# Side-chain requirements of an antibody interface with citrate lyase acyl carrier protein

## The site

A surface that mixes charged groups, exposed backbone and small hydrophobic patches poses a difficult chemical problem: a binder must cover the nonpolar atoms while compensating the polar ones for the water they lose. The site examined here, on the citrate lyase acyl carrier protein of Streptococcus pyogenes serotype M1, was such a surface. All structures and binding effects described below were inferred by computation, and none was measured.

Target sequence: MDIKQTAVAGSLESSDLMITVSPNDEQTITITLDSSVEKQFGNHIRQLIHQTLVNLKVTAAKVEAVDKGALDCTIQARTIAAVHRAAGIDQYDWKEIDSWNV

Starting antibody Fv: VH: QVQLVQSGAEVKKPGASVKVSCKASGYTFTGYGINWMRQAPGQGLEWMGWINPQRGYATYADKFQGRVTFTLDTSISTAYMELSRLRSDDTAVYYCARLDHPLGEDYERKAIWGQGTLVTVSS VL: DVVMTQSPLSLPVTLGQPASISCRSSQSVSYSGGGAFLHWYLQKPGQSPQLLIYLASNRASGVPDRFSGSGSGTDFTLKISRVEAEDVGVYYCMQSLHEPLTFGQGTKLEIK

In silico complex, binder last:
Amino acid sequence: MDIKQTAVAGSLESSDLMITVSPNDEQTITITLDSSVEKQFGNHIRQLIHQTLVNLKVTAAKVEAVDKGALDCTIQARTIAAVHRAAGIDQYDWKEIDSWNV
Amino acid sequence: QVQLVQSGAEVKKPGASVKVSCKASGYTFTGYGINWMRQAPGQGLEWMGWINPQRGYATYADKFQGRVTFTLDTSISTAYMELSRLRSDDTAVYYCARLDHPLGEDYERKAIWGQGTLVTVSS
Amino acid sequence: DVVMTQSPLSLPVTLGQPASISCRSSQSVSYSGGGAFLHWYLQKPGQSPQLLIYLASNRASGVPDRFSGSGSGTDFTLKISRVEAEDVGVYYCMQSLHEPLTFGQGTKLEIK
């Protein structure tokens, strides 16, 4: 999916993740994470966001995430929503998404 | 049907510890966080913290930091709250709850609370 | 910690009459571009709390439409258009934006 605009999903609520997805001129994926559990789980959270982008066929994006201890399913759901909004796509392939089983 | 069923009432002396269990059924246990609250007799509700079942880390309210521990046994879909160095003002009903968070585009929320566990601390 | 202040703390009401409960937070429980992270619970006598209203204004499943919520930022209101006997209990507002999660003191609704 082509990232065409900046979009946001999620919130700063306890146990949520707020994620912003923007176009990236460097034609790569960059992820900046501010997490309440950075020391123990920051790498896992970055990997899950990155894998979700790859599954959505995103090749270039700038991602900024603020994590308040989100579950993996919340991280994935917010990333999917932000990417679709940033690509201007309102049709979701839920059958394929559900097959990723995290 | 989604349920949280807690262990029975306990009577403890000051300085002891108590461990309350919270068994989940009717849903994928590791798909939702478990929050713990308490309610002293005739008083309001107080949040103690929550545990993320996927990573096993817990967040504790500052008031309870150092005295409370949340743990899990995912093989039996059960969460635990242990409160140590009990004082008489720890006498309360203790609740576990699954406080739903919206996934995707549907913002419908549900909250499932256990039935509560009375812990009485008396000398 | 965010302090949630309810008013009134005791609310005697005649059956069939309206009721209104105020909840004020010491900090905003809304953020720019997001909803209000303010929820209402009813604890009926001898029961666990039940979710009535989530995100300030949304009725939880199975909640009668005589219950409505409104507000934003720091000021929130729960209204009952016509009180019924089954509405007796203690009403709590709760905010979920800032940790620790905090509840109001409770409002005890009784039938006169």

Residues were numbered sequentially along each chain. On the target, a polar loop ran from Gly10 to Asp16, and another, from Lys68 to Leu71, led into a helix bearing Asp72, Cys73 and Arg78. Each design carried one replacement and was compared with the incumbent, the best design up to that point.

## The heavy-chain loops

The first design carried heavy-chain p.Arg55Tyr in CDR-H2. The arginine had rested against target Phe41, hydrogen-bonded to the backbone of Ala70 and formed a salt bridge with Asp72. Predicted affinity was essentially unaltered, and the starting design remained the incumbent. The tyrosine lay against target Phe41, His44 and Asp72, hydrogen-bonding to the histidine and aspartate, while heavy-chain Glu105 lost its salt bridge to target Arg85. The new packing and hydrogen bonds plausibly offset the lost ion pairs.

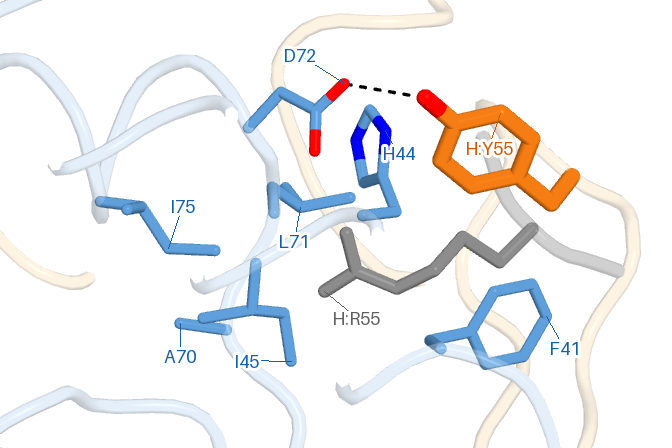
Heavy-chain p.Arg55Tyr, with the old side chain in gray, the new one in orange and target residues, including Phe41, His44, Ala70 and Asp72, in blue. The close-ups each come from a single predicted structure, whose polar contacts are dashed; the text counts only contacts that most of the models share.

Heavy-chain p.Gly31Ser altered a CDR-H1 residue that only grazed target Leu71 and Cys73. The computed outcome was no real change in binding, so glycine was retained. Serine reached the same residues just as lightly. Although a few contacts shifted elsewhere, this peripheral position apparently had room for a small side chain and little use for it.

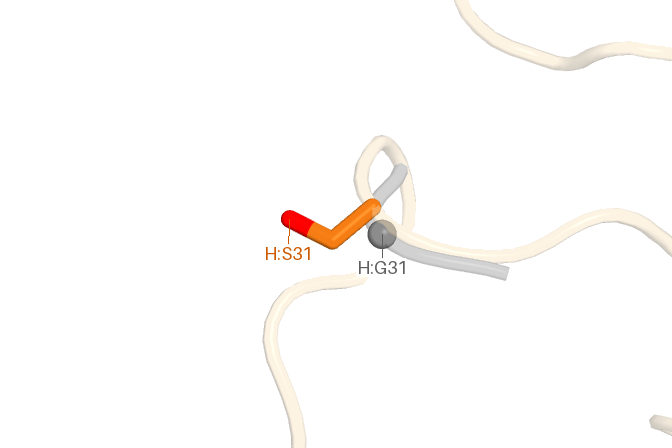
Heavy-chain p.Gly31Ser, with no target residue near enough to be drawn.

In CDR-H3, heavy-chain p.His101Pro removed a histidine that had hydrogen-bonded to target Glu13 and leaned on Asp16. Under this replacement, modelled binding was better, and the design became the incumbent. Proline settled against target Ser15 and Asp16, and light-chain Tyr31 gained a hydrogen bond to the backbone of target Leu12. Because its ring restricts backbone rotation, proline may have held the loop in a shape that was worth more than the histidine's hydrogen bond.

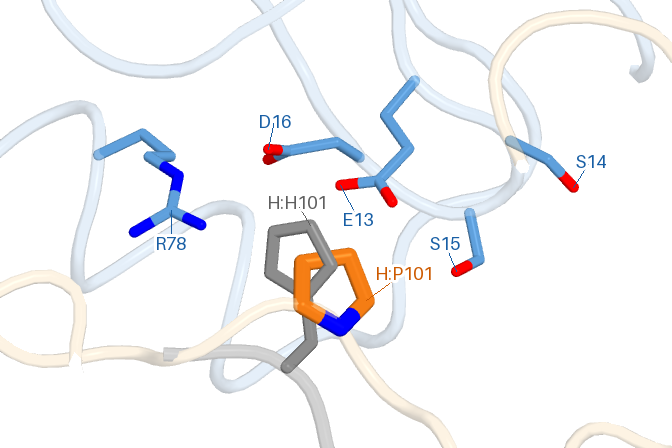
Heavy-chain p.His101Pro beside target Glu13, Ser14, Ser15, Asp16 and Arg78.

## The light-chain periphery and CDR-H3

Light-chain p.His98Glu placed an acid at a CDR-L3 position that had no persistent contact with the target. It was predicted to be neutral for binding and was not kept. The glutamate likewise stayed clear of the target. Neighbouring light-chain Leu97 traded its packing against target Leu12 for a backbone hydrogen bond with Ser14, one of several indirect gains and losses that seemed to cancel.

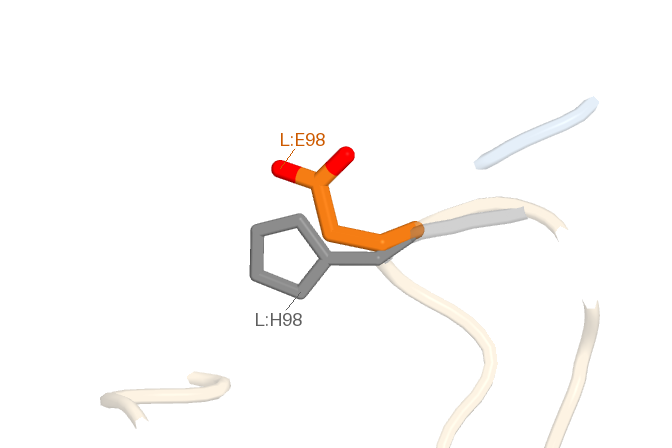
Light-chain p.His98Glu, with no target residue within drawing distance.

Light-chain p.Gly34Val added a branched side chain in CDR-L1, where glycine had made no lasting target contact. Predicted affinity was compromised, and the incumbent stood. Valine merely brushed target Gly10 and Ser11. Across the interface some contacts formed, but heavy-chain Tyr57 parted from target Phe41, and heavy-chain Pro101 from target Ser15. Glycine permits backbone angles that valine disfavors, so a strained or crowded loop may have shifted the whole pose.

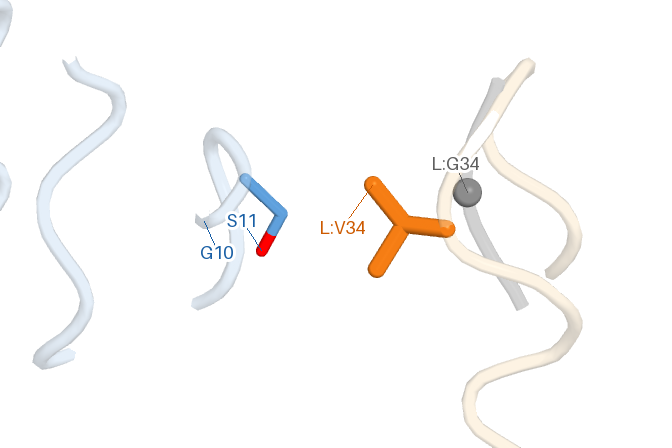
Light-chain p.Gly34Val near target Gly10 and Ser11, with the previous binder superposed on the new pose.

Heavy-chain p.Pro101Thr exchanged the proline lying against target Ser15 and Asp16 for a small polar residue. The predicted outcome was a large loss of binding, and proline stayed. The complex could not be modelled with confidence, so no new contacts could be assigned. That both histidine and threonine ranked below proline was consistent with a benefit from backbone constraint.

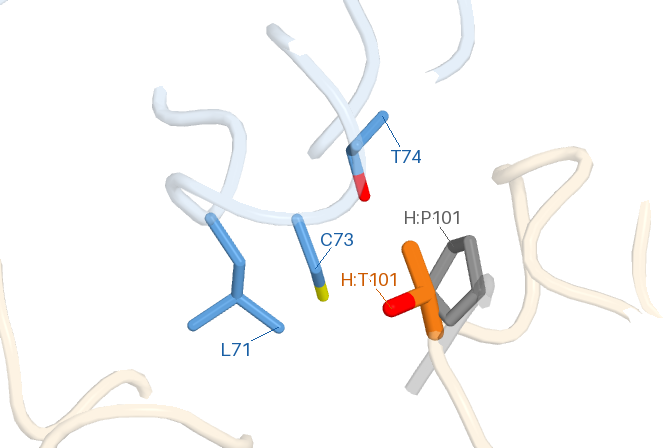
Heavy-chain p.Pro101Thr with target Leu71, Cys73 and Thr74, the previous binder being overlaid on the new pose.

At the base of CDR-H3, heavy-chain p.Leu99Asp replaced a leucine that had no stable contact with the target. With aspartate, computed binding was better, and this design became the incumbent. The new residue did not engage the target either, but its neighbours moved. Heavy-chain Pro101 left target Ser15 and Asp16 for Cys73, and heavy-chain Pro102 took up the contact with target Asp16. Heavy-chain Asn52 exchanged packing on target Leu71 for a hydrogen bond to the backbone of Gly69. The benefit was therefore probably indirect, arising from how the loop was seated.

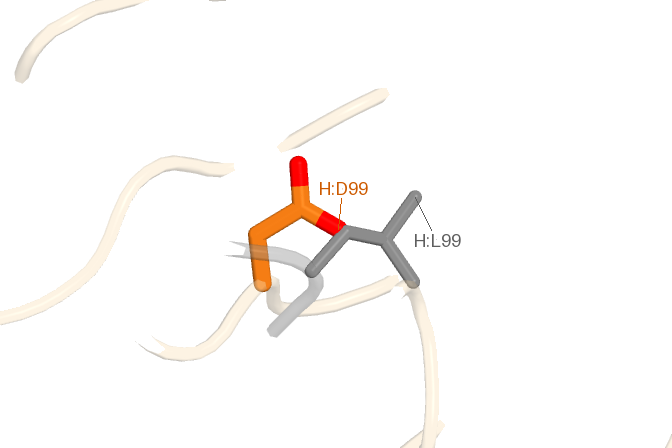
Heavy-chain p.Leu99Asp, with no target residue close enough to appear.

Light-chain p.His98Glu was then made in this new background, where the histidine still lacked a regular target partner. Relative to the incumbent, it was expected to be neutral for binding and was set aside. Glutamate again found no partner on the target. Heavy-chain Asn52 and Tyr57 gained hydrogen bonds to the backbone of target Ala70, while heavy-chain Arg55 lost its salt bridge to target Asp72. In neither background did the choice between histidine and glutamate appear to matter.

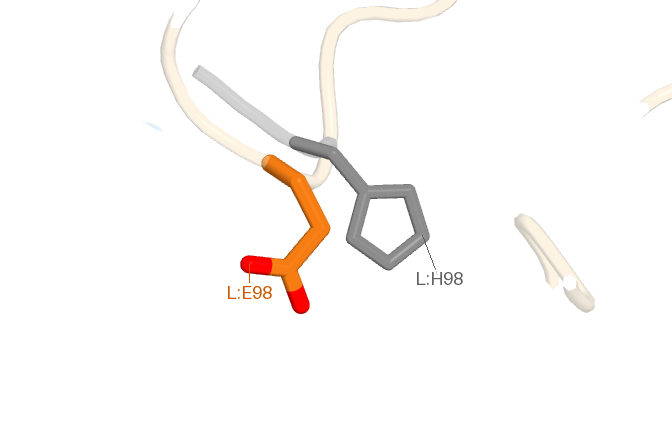
Light-chain p.His98Glu, shown without target residues because none lay close enough.

Light-chain p.Ala36Thr enlarged a CDR-L1 residue that had no sustained contact with the target. Predicted affinity was slightly improved, and the replacement was carried into a new incumbent. Threonine also remained out of steady contact, and no interactions were gained or lost elsewhere. The contacts did not explain this small advantage.

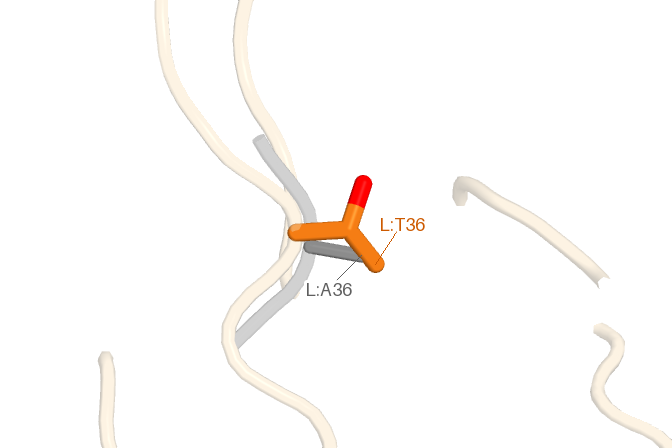
Light-chain p.Ala36Thr, with no target residue near enough for display.

## Contacts around target Glu13 and Asp72

Heavy-chain p.Arg109Tyr replaced a CDR-H3 arginine that formed a salt bridge with target Glu13 and hydrogen-bonded to Ser15 and the backbone of Ser14. Under this replacement, predicted binding was far worse, and arginine was retained. No reliable pose emerged. Tyrosine has neither the positive charge nor the multiple donors of a guanidinium group, so it probably could not satisfy this acidic, polar loop.

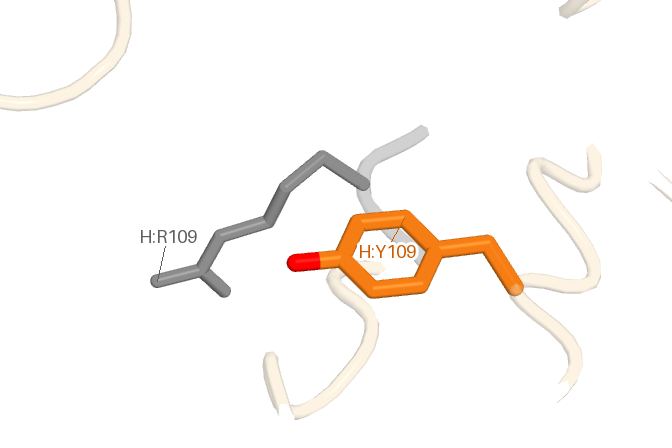
Heavy-chain p.Arg109Tyr, with the previous binder superposed on the new pose and no target residue near enough to be drawn.

In CDR-H2, heavy-chain p.Gln54His altered a glutamine that lay against target Leu71 and Asp72 and hydrogen-bonded to the Asp72 backbone. The modelled outcome was a slight loss of binding, which left the incumbent in place. Histidine hydrogen-bonded to target Asp72 but did not reproduce the packing, and heavy-chain Asn52 and Tyr57 lost their contacts with target Gly69. The rigid ring seemed to supply suitable polarity with a poorer fit than the flexible amide.

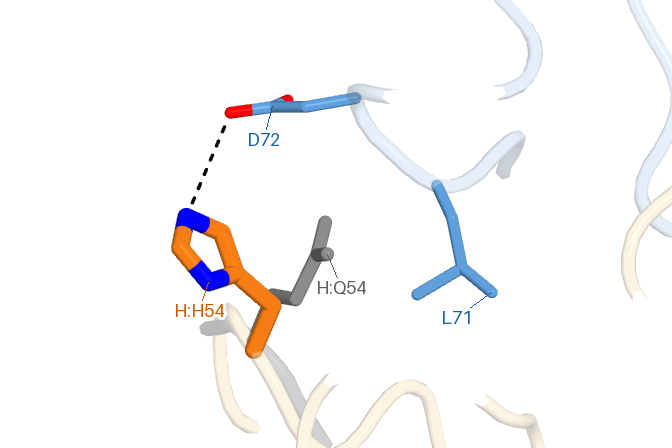
Heavy-chain p.Gln54His beside target Leu71 and Asp72.

Light-chain p.Glu99Leu changed a CDR-L3 glutamate that both touched and hydrogen-bonded to target Ser14. It was predicted to be strongly detrimental to binding and was not adopted. The binder could not be placed on the target with confidence. A leucine side chain cannot accept a hydrogen bond, and it may have left the serine facing hydrocarbon without a polar partner.

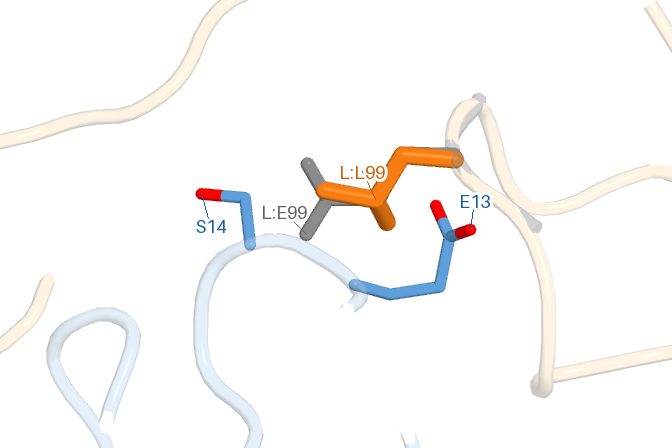
Light-chain p.Glu99Leu near target Glu13 and Ser14, with the previous binder overlaid on the new pose.

Heavy-chain p.Gln54Glu turned the amide that contacted target Leu71 and Asp72 into a carboxylate of nearly the same shape. Computed affinity was severely compromised, and glutamine stayed. Glutamate preserved the packing and a backbone hydrogen bond but brought its negative charge close to that of target Asp72. Heavy-chain Asn52 and Tyr57 again lost hold of target Gly69, although CDR-H3 gained some contacts. Since histidine had incurred the same Gly69 losses at only slight cost, charge repulsion was the likeliest source of the larger penalty.

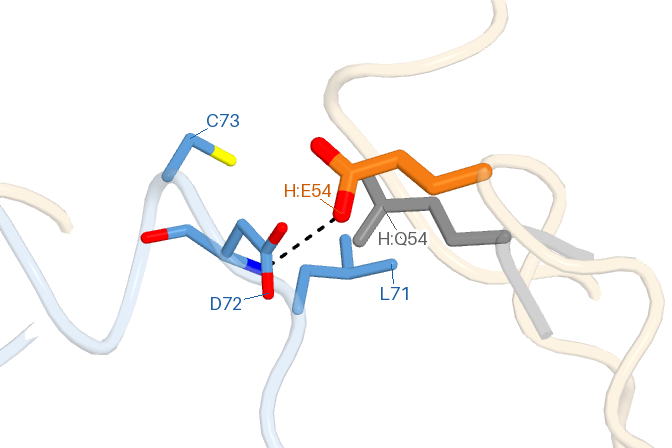
Heavy-chain p.Gln54Glu beside target Leu71, Asp72 and Cys73.

Light-chain p.Tyr31Thr shortened a CDR-L1 residue that covered target Ser11 and Met18 and hydrogen-bonded to the backbone of Gly10. The predicted outcome was a large loss of binding, and tyrosine was kept. No trustworthy arrangement of the complex was obtained. Threonine also carries a hydroxyl, but it presumably lacked the reach and broad aromatic surface needed to span these target residues.

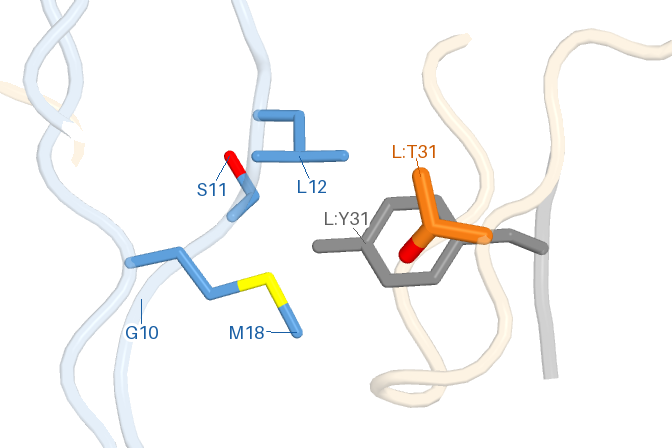
Light-chain p.Tyr31Thr with target Gly10, Ser11, Leu12 and Met18.

## The interface as a whole

The best design combined heavy-chain p.Leu99Asp + p.His101Pro with light-chain p.Ala36Thr. Its predicted binding was far better than that of the starting design, and its interface was modelled with moderate confidence.

Final sequence: VH: QVQLVQSGAEVKKPGASVKVSCKASGYTFTGYGINWMRQAPGQGLEWMGWINPQRGYATYADKFQGRVTFTLDTSISTAYMELSRLRSDDTAVYYCARDDPPLGEDYERKAIWGQGTLVTVSS VL: DVVMTQSPLSLPVTLGQPASISCRSSQSVSYSGGGTFLHWYLQKPGQSPQLLIYLASNRASGVPDRFSGSGSGTDFTLKISRVEAEDVGVYYCMQSLHEPLTFGQGTKLEIK

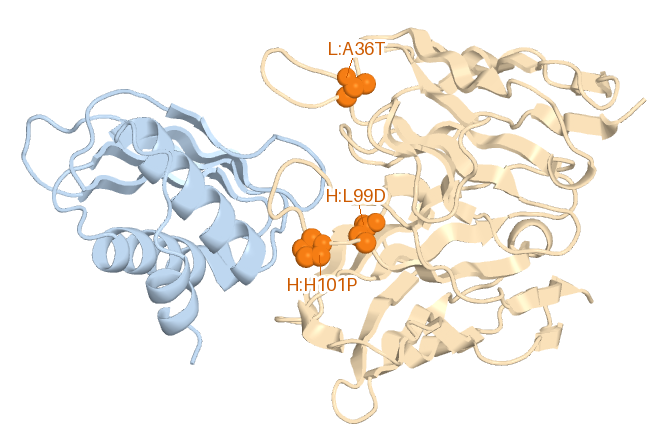
The whole final complex, with the target in pale blue, the binder in pale orange and side chains that differ from the start as orange spheres.

Along the target's polar loop, the predictions favored a cationic hydrogen-bond donor at heavy-chain Arg109, a polar acceptor at light-chain Glu99 and a long aromatic side chain at light-chain Tyr31. Beside target Leu71 and Asp72, they favored the neutral amide of heavy-chain Gln54, whereas heavy-chain position 55 accepted either arginine or tyrosine. Heavy-chain Trp50, Tyr57, Leu103 and Glu105 and light-chain Phe37 and Ser96 also contributed to the modelled interface, but were never varied.

The predictions further favored proline at heavy-chain position 101 and aspartate at heavy-chain position 99, probably for their effect on loop shape, and showed a slight preference for threonine at light-chain position 36. They argued against valine in place of light-chain Gly34, against a negative charge next to target Asp72, and against removing the charge, hydrogen bonding or aromatic reach that served the target loop from Gly10 to Ser15.